# Fitting a nanobody to a helical patch on a VRR-NUC protein

How does a binder cover a hydrophobic patch surrounded by charges? On this bacterial VRR-NUC domain-containing protein, a mostly helical site sets tryptophan, valine and alanine beside lysines, an arginine and an aspartate. Burying the nonpolar groups is generally favorable, but charged groups that lose water need new partners.

Target sequence: MARSTDEQFLHDWVIRKVQEKYSKLYSEVHINPGGDKNYEYNGSYPDIVVVNYGQTVQIVEVETRETINNERATKWKEMSELGVKLSLLVPKEMQKAARDICWKNGLVAKVNIGSFDVNLNI

Starting nanobody sequence: QLQLVESGGGLVQAGGSLRLSCTASGSTIFMGWFRQGPGKEREFVAVIDVSSGITYYVDSVKGRFTISRDNAKNTLYLQMNSLKSEDTAVYYCAALAVVGGDYEDYWGKGTRVTVSS

Numbering runs sequentially along each chain, without an antibody scheme. Every structure here, and every gain, loss or lack of change, is a computed estimate rather than a measurement. Each variant is made from, and compared with, the best design so far, called the parent.

## Tyr56Leu, Ala94Thr, Ala95Met and Tyr103Phe

Binder Tyr56 touches target Lys104, both alanines lie by target Trp103, and binder Tyr103 meets target Lys96 and Arg99 while hydrogen-bonding to Asp100. What do these four replacements do?

Computed binding falls sharply, and no reliable pose emerges. Losing the tyrosine hydroxyl at 103 may contribute, but no replacement is tested alone.

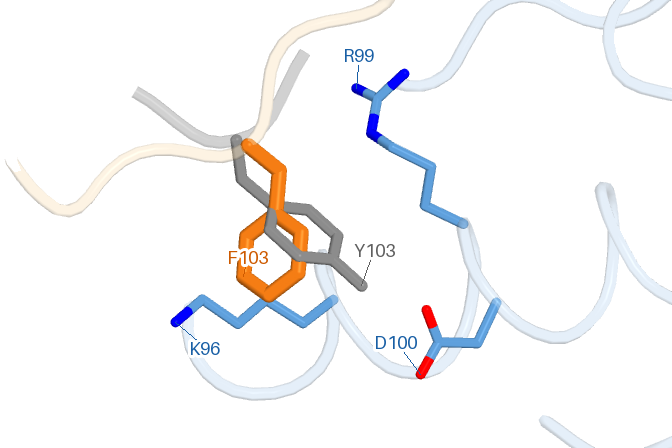
Tyr103Phe is laid onto the parent's pose, with the old side chain gray, the new one orange, and target Lys96, Arg99 and Asp100 blue. Only one of the repeated predictions is pictured each time, with dashes for its possible hydrogen bonds; the text counts only contacts that most of the models share.

## Phe30Tyr and Ala94Trp

Binder Phe30 rests against target Asp100, Trp103 and Lys104, and binder Ala94 against the same tryptophan. What if both grow?

The predicted effect is strongly negative, and the new contacts are uncertain. An indole replacing a methyl group at 94 plausibly crowds target Trp103.

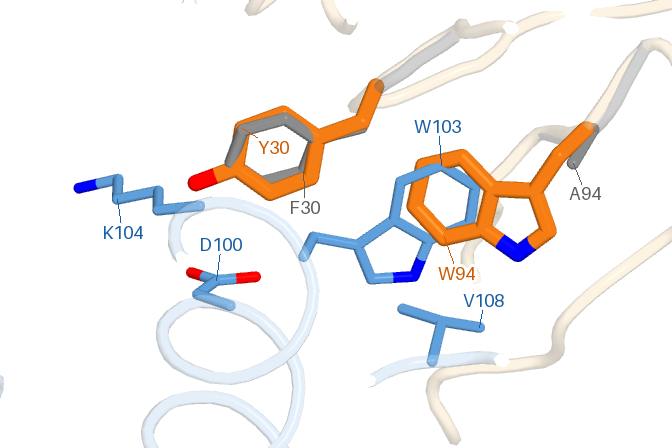
Phe30Tyr and Ala94Trp are overlaid on the parent's pose near target Asp100, Trp103 and Lys104.

## Phe30Leu and Met31Gly

What if binder Phe30 gives up its ring, while Met31, which only grazes target Trp103, loses its side chain?

Computed binding goes down. Leu30 reaches only target Trp103, which Gly31 still grazes. Binder Asp49 gains a salt bridge to target Lys104 but also approaches the like-charged Asp100. Leucine probably covers too little surface, though glycine may also loosen the backbone.

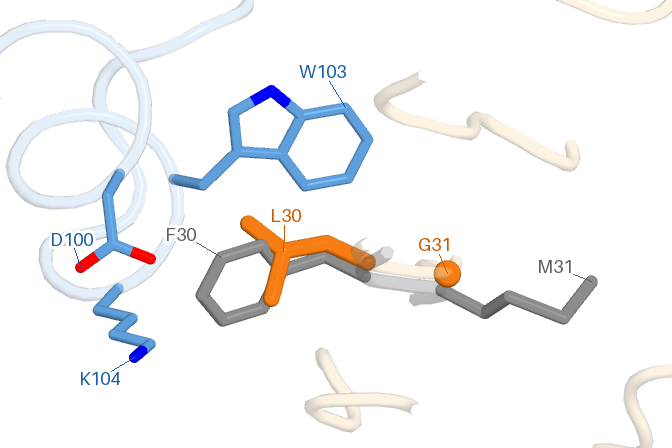
Phe30Leu and Met31Gly appear with target Asp100, Trp103 and Lys104.

## Ile29Tyr and Leu96Phe

Binder Ile29 has no lasting contact, while Leu96 lies against target Arg99 and Trp103. How do aromatic replacements fare?

Computed binding goes up, and this variant becomes the parent. Tyr29 now meets target Lys96, and Phe96 spans target Lys96, Arg99, Asp100 and Trp103. Rings can cover the carbon stems of charged side chains, which may explain the pair's gain.

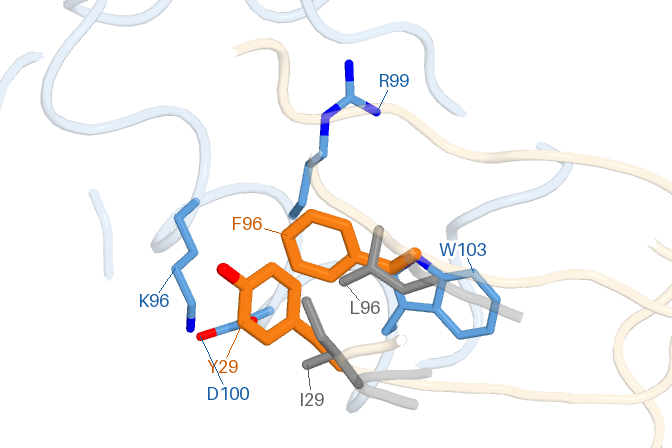
Ile29Tyr and Leu96Phe appear with target Lys96, Arg99, Asp100 and Trp103.

## Gly32Ile and Asp105Lys

Binder Gly32 brushes target Trp103. Binder Asp105 forms a salt bridge with target Arg99, hydrogen-bonds to Trp103, and rests on Trp103 and Val108. What follows from added bulk and a reversed charge?

Computed binding drops steeply, leaving no dependable pose. Lysine would likely repel target Arg99, and isoleucine may not fit.

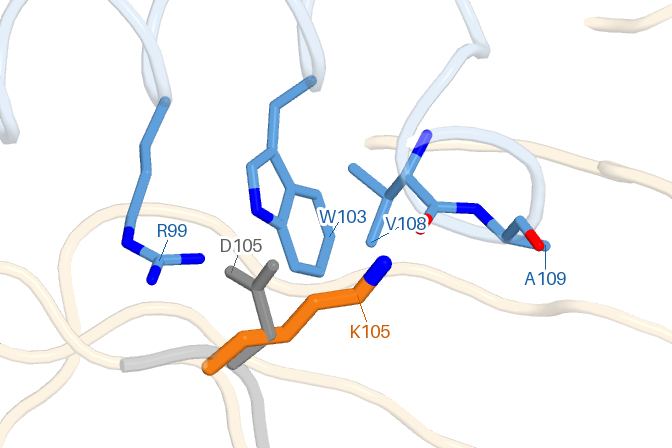
Asp105Lys is overlaid on the parent's pose near target Arg99, Trp103 and Val108.

## Tyr29Phe, Asp49Ile, Tyr103Phe and Asp105Glu

Both binder tyrosines touch target Lys96, and Tyr103 now also meets target Gln95 and makes a backbone hydrogen bond with Arg99. Binder Asp49 skims target Lys104, and Asp105 pairs with target Arg99. What happens with three conservative replacements plus isoleucine at 49?

The predicted effect is large and negative, with the contacts unresolved. Glutamate may overshoot the aspartate's position, but the lost hydroxyls or Ile49 could equally matter.

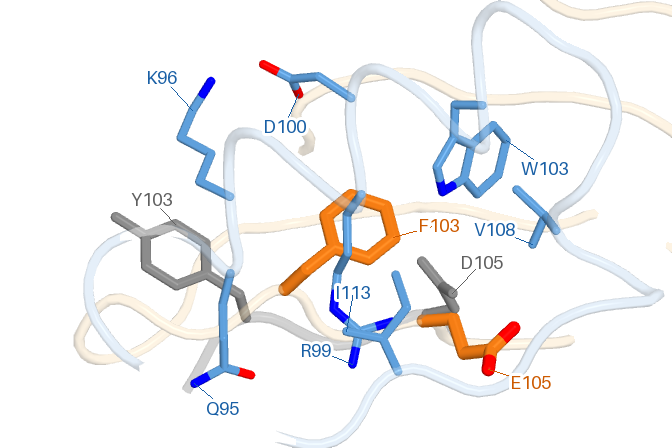
Tyr103Phe and Asp105Glu are overlaid on the parent's pose near target Lys96, Arg99 and Trp103.

## Tyr29Asp and Tyr103Gln

What if the two binder rings against target Lys96 become smaller polar groups?

Computed binding goes far down, and the model cannot place the nanobody confidently. An acid near the lysine apparently does not make up for removing both rings.

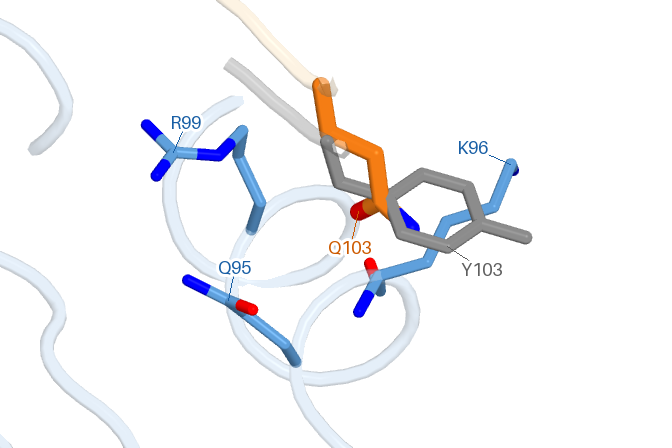
Tyr103Gln appears with target Gln95, Lys96 and Arg99.

## Asp49Tyr and Ala95Gln

Binder Asp49 and Ala95 scarcely reach target Lys104 and Trp103, respectively. What do larger side chains bring?

They bring a strongly negative predicted effect and no trustworthy pose. The parent's faint contacts here do not explain the loss.

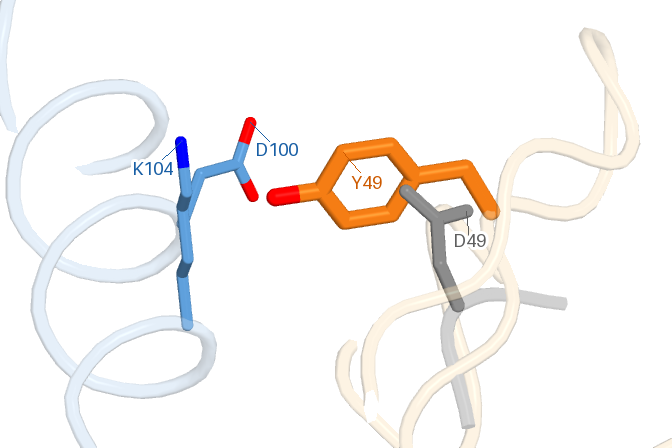
Asp49Tyr appears with target Asp100 and Lys104.

## Tyr29Gln, Ala94Arg, Tyr103Glu and Asp105Ile

The binder tyrosines touch target Lys96, while binder Ala94 and Asp105 adjoin target Trp103. How does this rearrangement of charges fare?

Computed binding plunges, and no pose is convincing. Likely costs include the lost salt bridge to target Arg99 and a bulky charge beside the tryptophan.

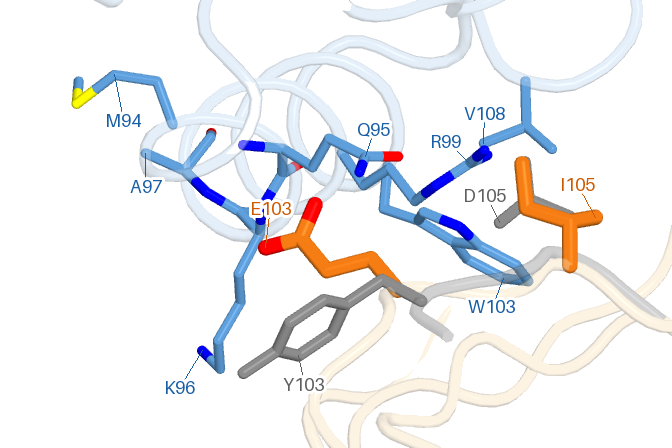
Tyr103Glu and Asp105Ile are overlaid on the parent's pose near target Lys96, Arg99 and Trp103.

## Tyr29Gln, Phe30Met, Asp49Leu and Ala95Asp

Binder Tyr29 covers target Lys96, Phe30 covers target Asp100, Trp103 and Lys104, and the other two make only glancing contacts. What does replacing all four do?

The predicted effect is heavily negative, with no clear placement. Flexible chains may pack less well than rings, and Asp95 might bury a charge.

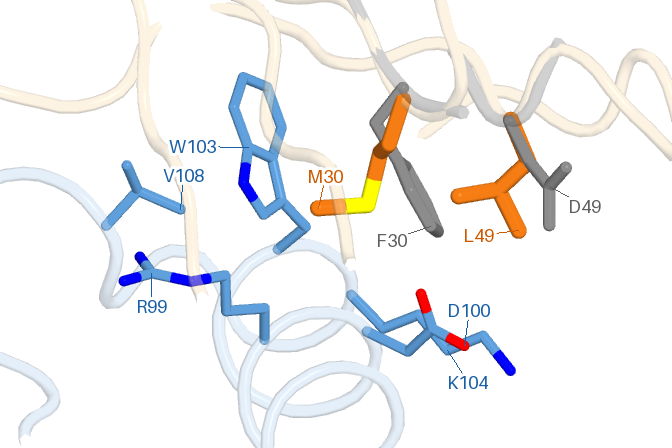
Phe30Met and Asp49Leu are overlaid on the parent's pose near target Asp100, Trp103 and Lys104.

## Tyr29Leu, Ala95Gly, Tyr103Phe and Asp105Leu

What if the binder sheds polar groups beside target Lys96 and Arg99, along with the Ala95 methyl near target Trp103?

Down goes computed binding, by a wide margin, and the contacts cannot be assigned. Leucine at 105 offers neither salt bridge nor side-chain hydrogen bond, a probable part of the cost.

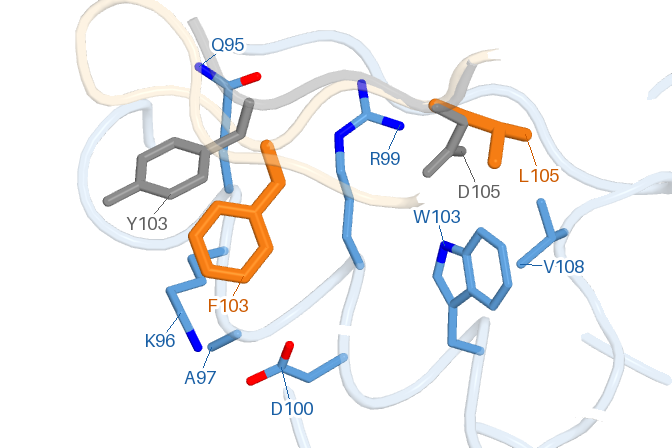
Tyr103Phe and Asp105Leu are overlaid on the parent's pose near target Lys96, Arg99 and Trp103.

## Tyr29Gln and Tyr56Glu

These binder tyrosines lean on target Lys96 and Lys104, respectively. How do an amide and an acid compare?

Computed binding is much lower, without a settled pose. The lysines may be better served by rings, although the two replacements cannot be separated.

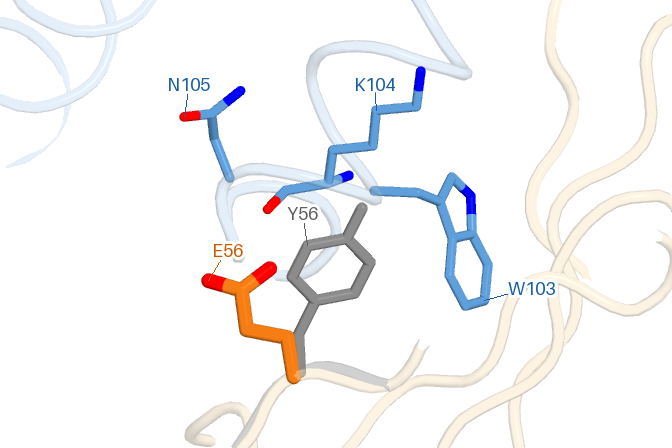
Tyr56Glu is overlaid on the parent's pose near target Trp103, Lys104 and Asn105.

## Phe30Trp and Val99Ile

Binder Phe30 touches target Asp100, Trp103 and Lys104, whereas Val99 has no persistent contact. What does enlarging both do?

The predicted effect is positive, and both replacements carry forward. Trp30 stays against target Trp103 and Lys104 and hydrogen-bonds to Asp100, which binder Phe96 stops touching. Ile99 makes no lasting contact, so the indole's hydrogen-bond donor is the likelier cause.

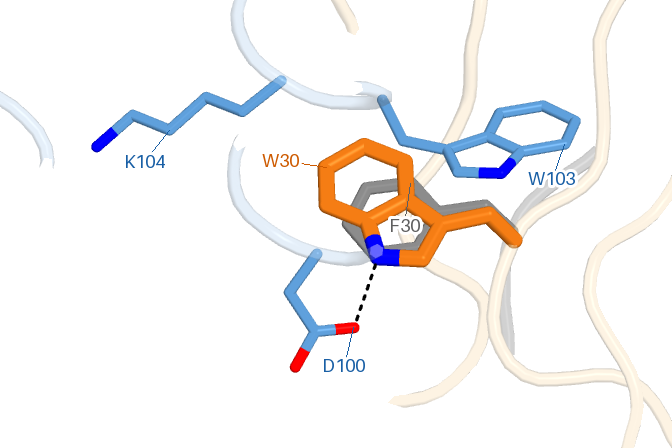
Phe30Trp appears with target Asp100, Trp103 and Lys104.

## Ile54Ser, Phe96Met, Val98Glu and Glu104Gly

Binder Phe96 lies against target Lys96, Arg99 and Trp103. Binder Glu104 grazes that arginine, while Ile54 and Val98 lack stable contacts. What comes of replacing them?

Computed binding rises, making this variant the parent. Met96 keeps target Arg99 and Trp103 and trades Lys96 for Asp100, while the other three gain no contacts. Methionine may fit more easily beside binder Trp30, though effects away from the interface could contribute.

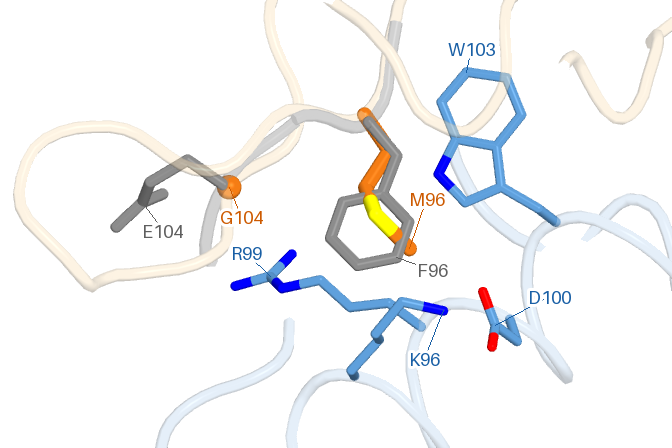
Phe96Met and Glu104Gly appear with target Lys96, Arg99, Asp100 and Trp103.

## Trp30Tyr, Ala95Asp, Met96Gln and Asp105Val

All four binder residues border target Trp103, Ala95 only just, and Trp30 and Asp105 also bond to target Asp100 and Arg99, respectively. What happens when they change together?

The predicted effect is severely negative, and the pose is unreliable. Disturbing the packing and polar bonds around the tryptophan at once is a likely reason.

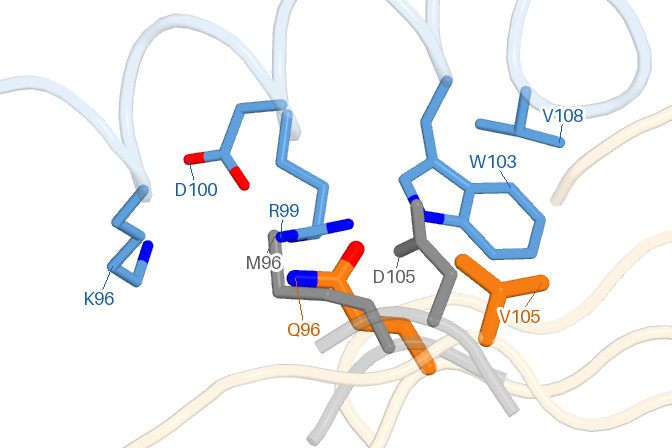
Met96Gln and Asp105Val are overlaid on the parent's pose near target Arg99, Asp100 and Trp103.

## Met31Trp and Met96Val

Binder Met31 brushes target Trp103, and Met96 covers target Arg99, Asp100 and Trp103. What if the first grows and the second shrinks?

Computed binding goes down greatly. Trp31 adds no contact, Val96 misses target Asp100, and binder Tyr29 and Asp105 lose target Lys96 and Val108, respectively. Valine may be too short, or the new tryptophan may displace its neighbors.

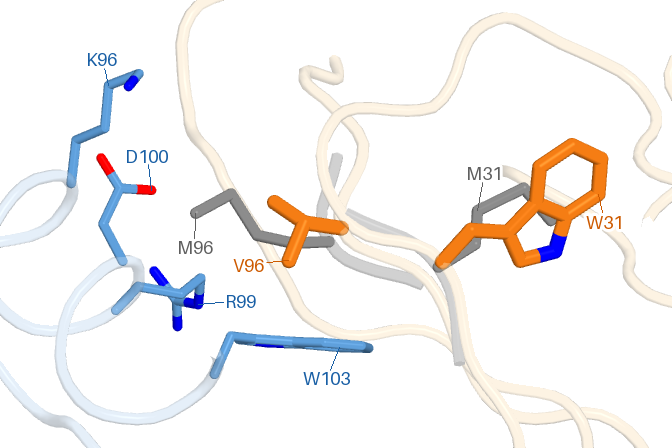
Met31Trp and Met96Val appear with target Lys96, Arg99, Asp100 and Trp103.

## What does this target want from a binder?

The best design carries Ile29Tyr, Phe30Trp, Ile54Ser, Leu96Met, Val98Glu, Val99Ile and Glu104Gly. Its computed binding is far above that of the start, and its interface is predicted with confidence.

Final sequence: QLQLVESGGGLVQAGGSLRLSCTASGSTYWMGWFRQGPGKEREFVAVIDVSSGSTYYVDSVKGRFTISRDNAKNTLYLQMNSLKSEDTAVYYCAAMAEIGGDYGDYWGKGTRVTVSS

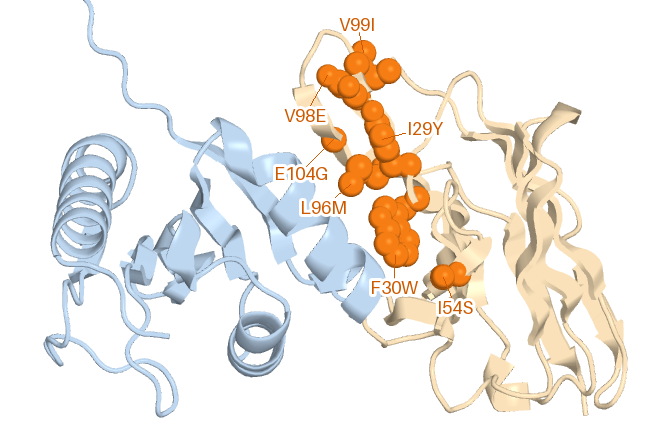
The whole final complex shows the target in pale blue, the binder in pale orange, and side chains that differ from the start as orange spheres.

The predictions favor enclosing target Trp103 with binder Trp30, Phe34, Val47, a small Ala94 and a long nonpolar residue such as Met96. They also favor well-placed polar partners: binder Trp30 for target Asp100, and binder Asp105 for target Arg99 and Trp103. Around this center, binder tyrosines 29 and 103 cover target Lys96, and Tyr56 covers target Lys104. Binder Arg42, Phe44 and Trp107 complete the interface over target Gly106, Val108 and Ala109.

The predictions disfavor variants that replace binder Asp105, remove those tyrosines, shrink position 30, put valine at 96, or enlarge positions 32, 94 and 95. Because every variant combines replacements, these preferences for single positions remain inferences.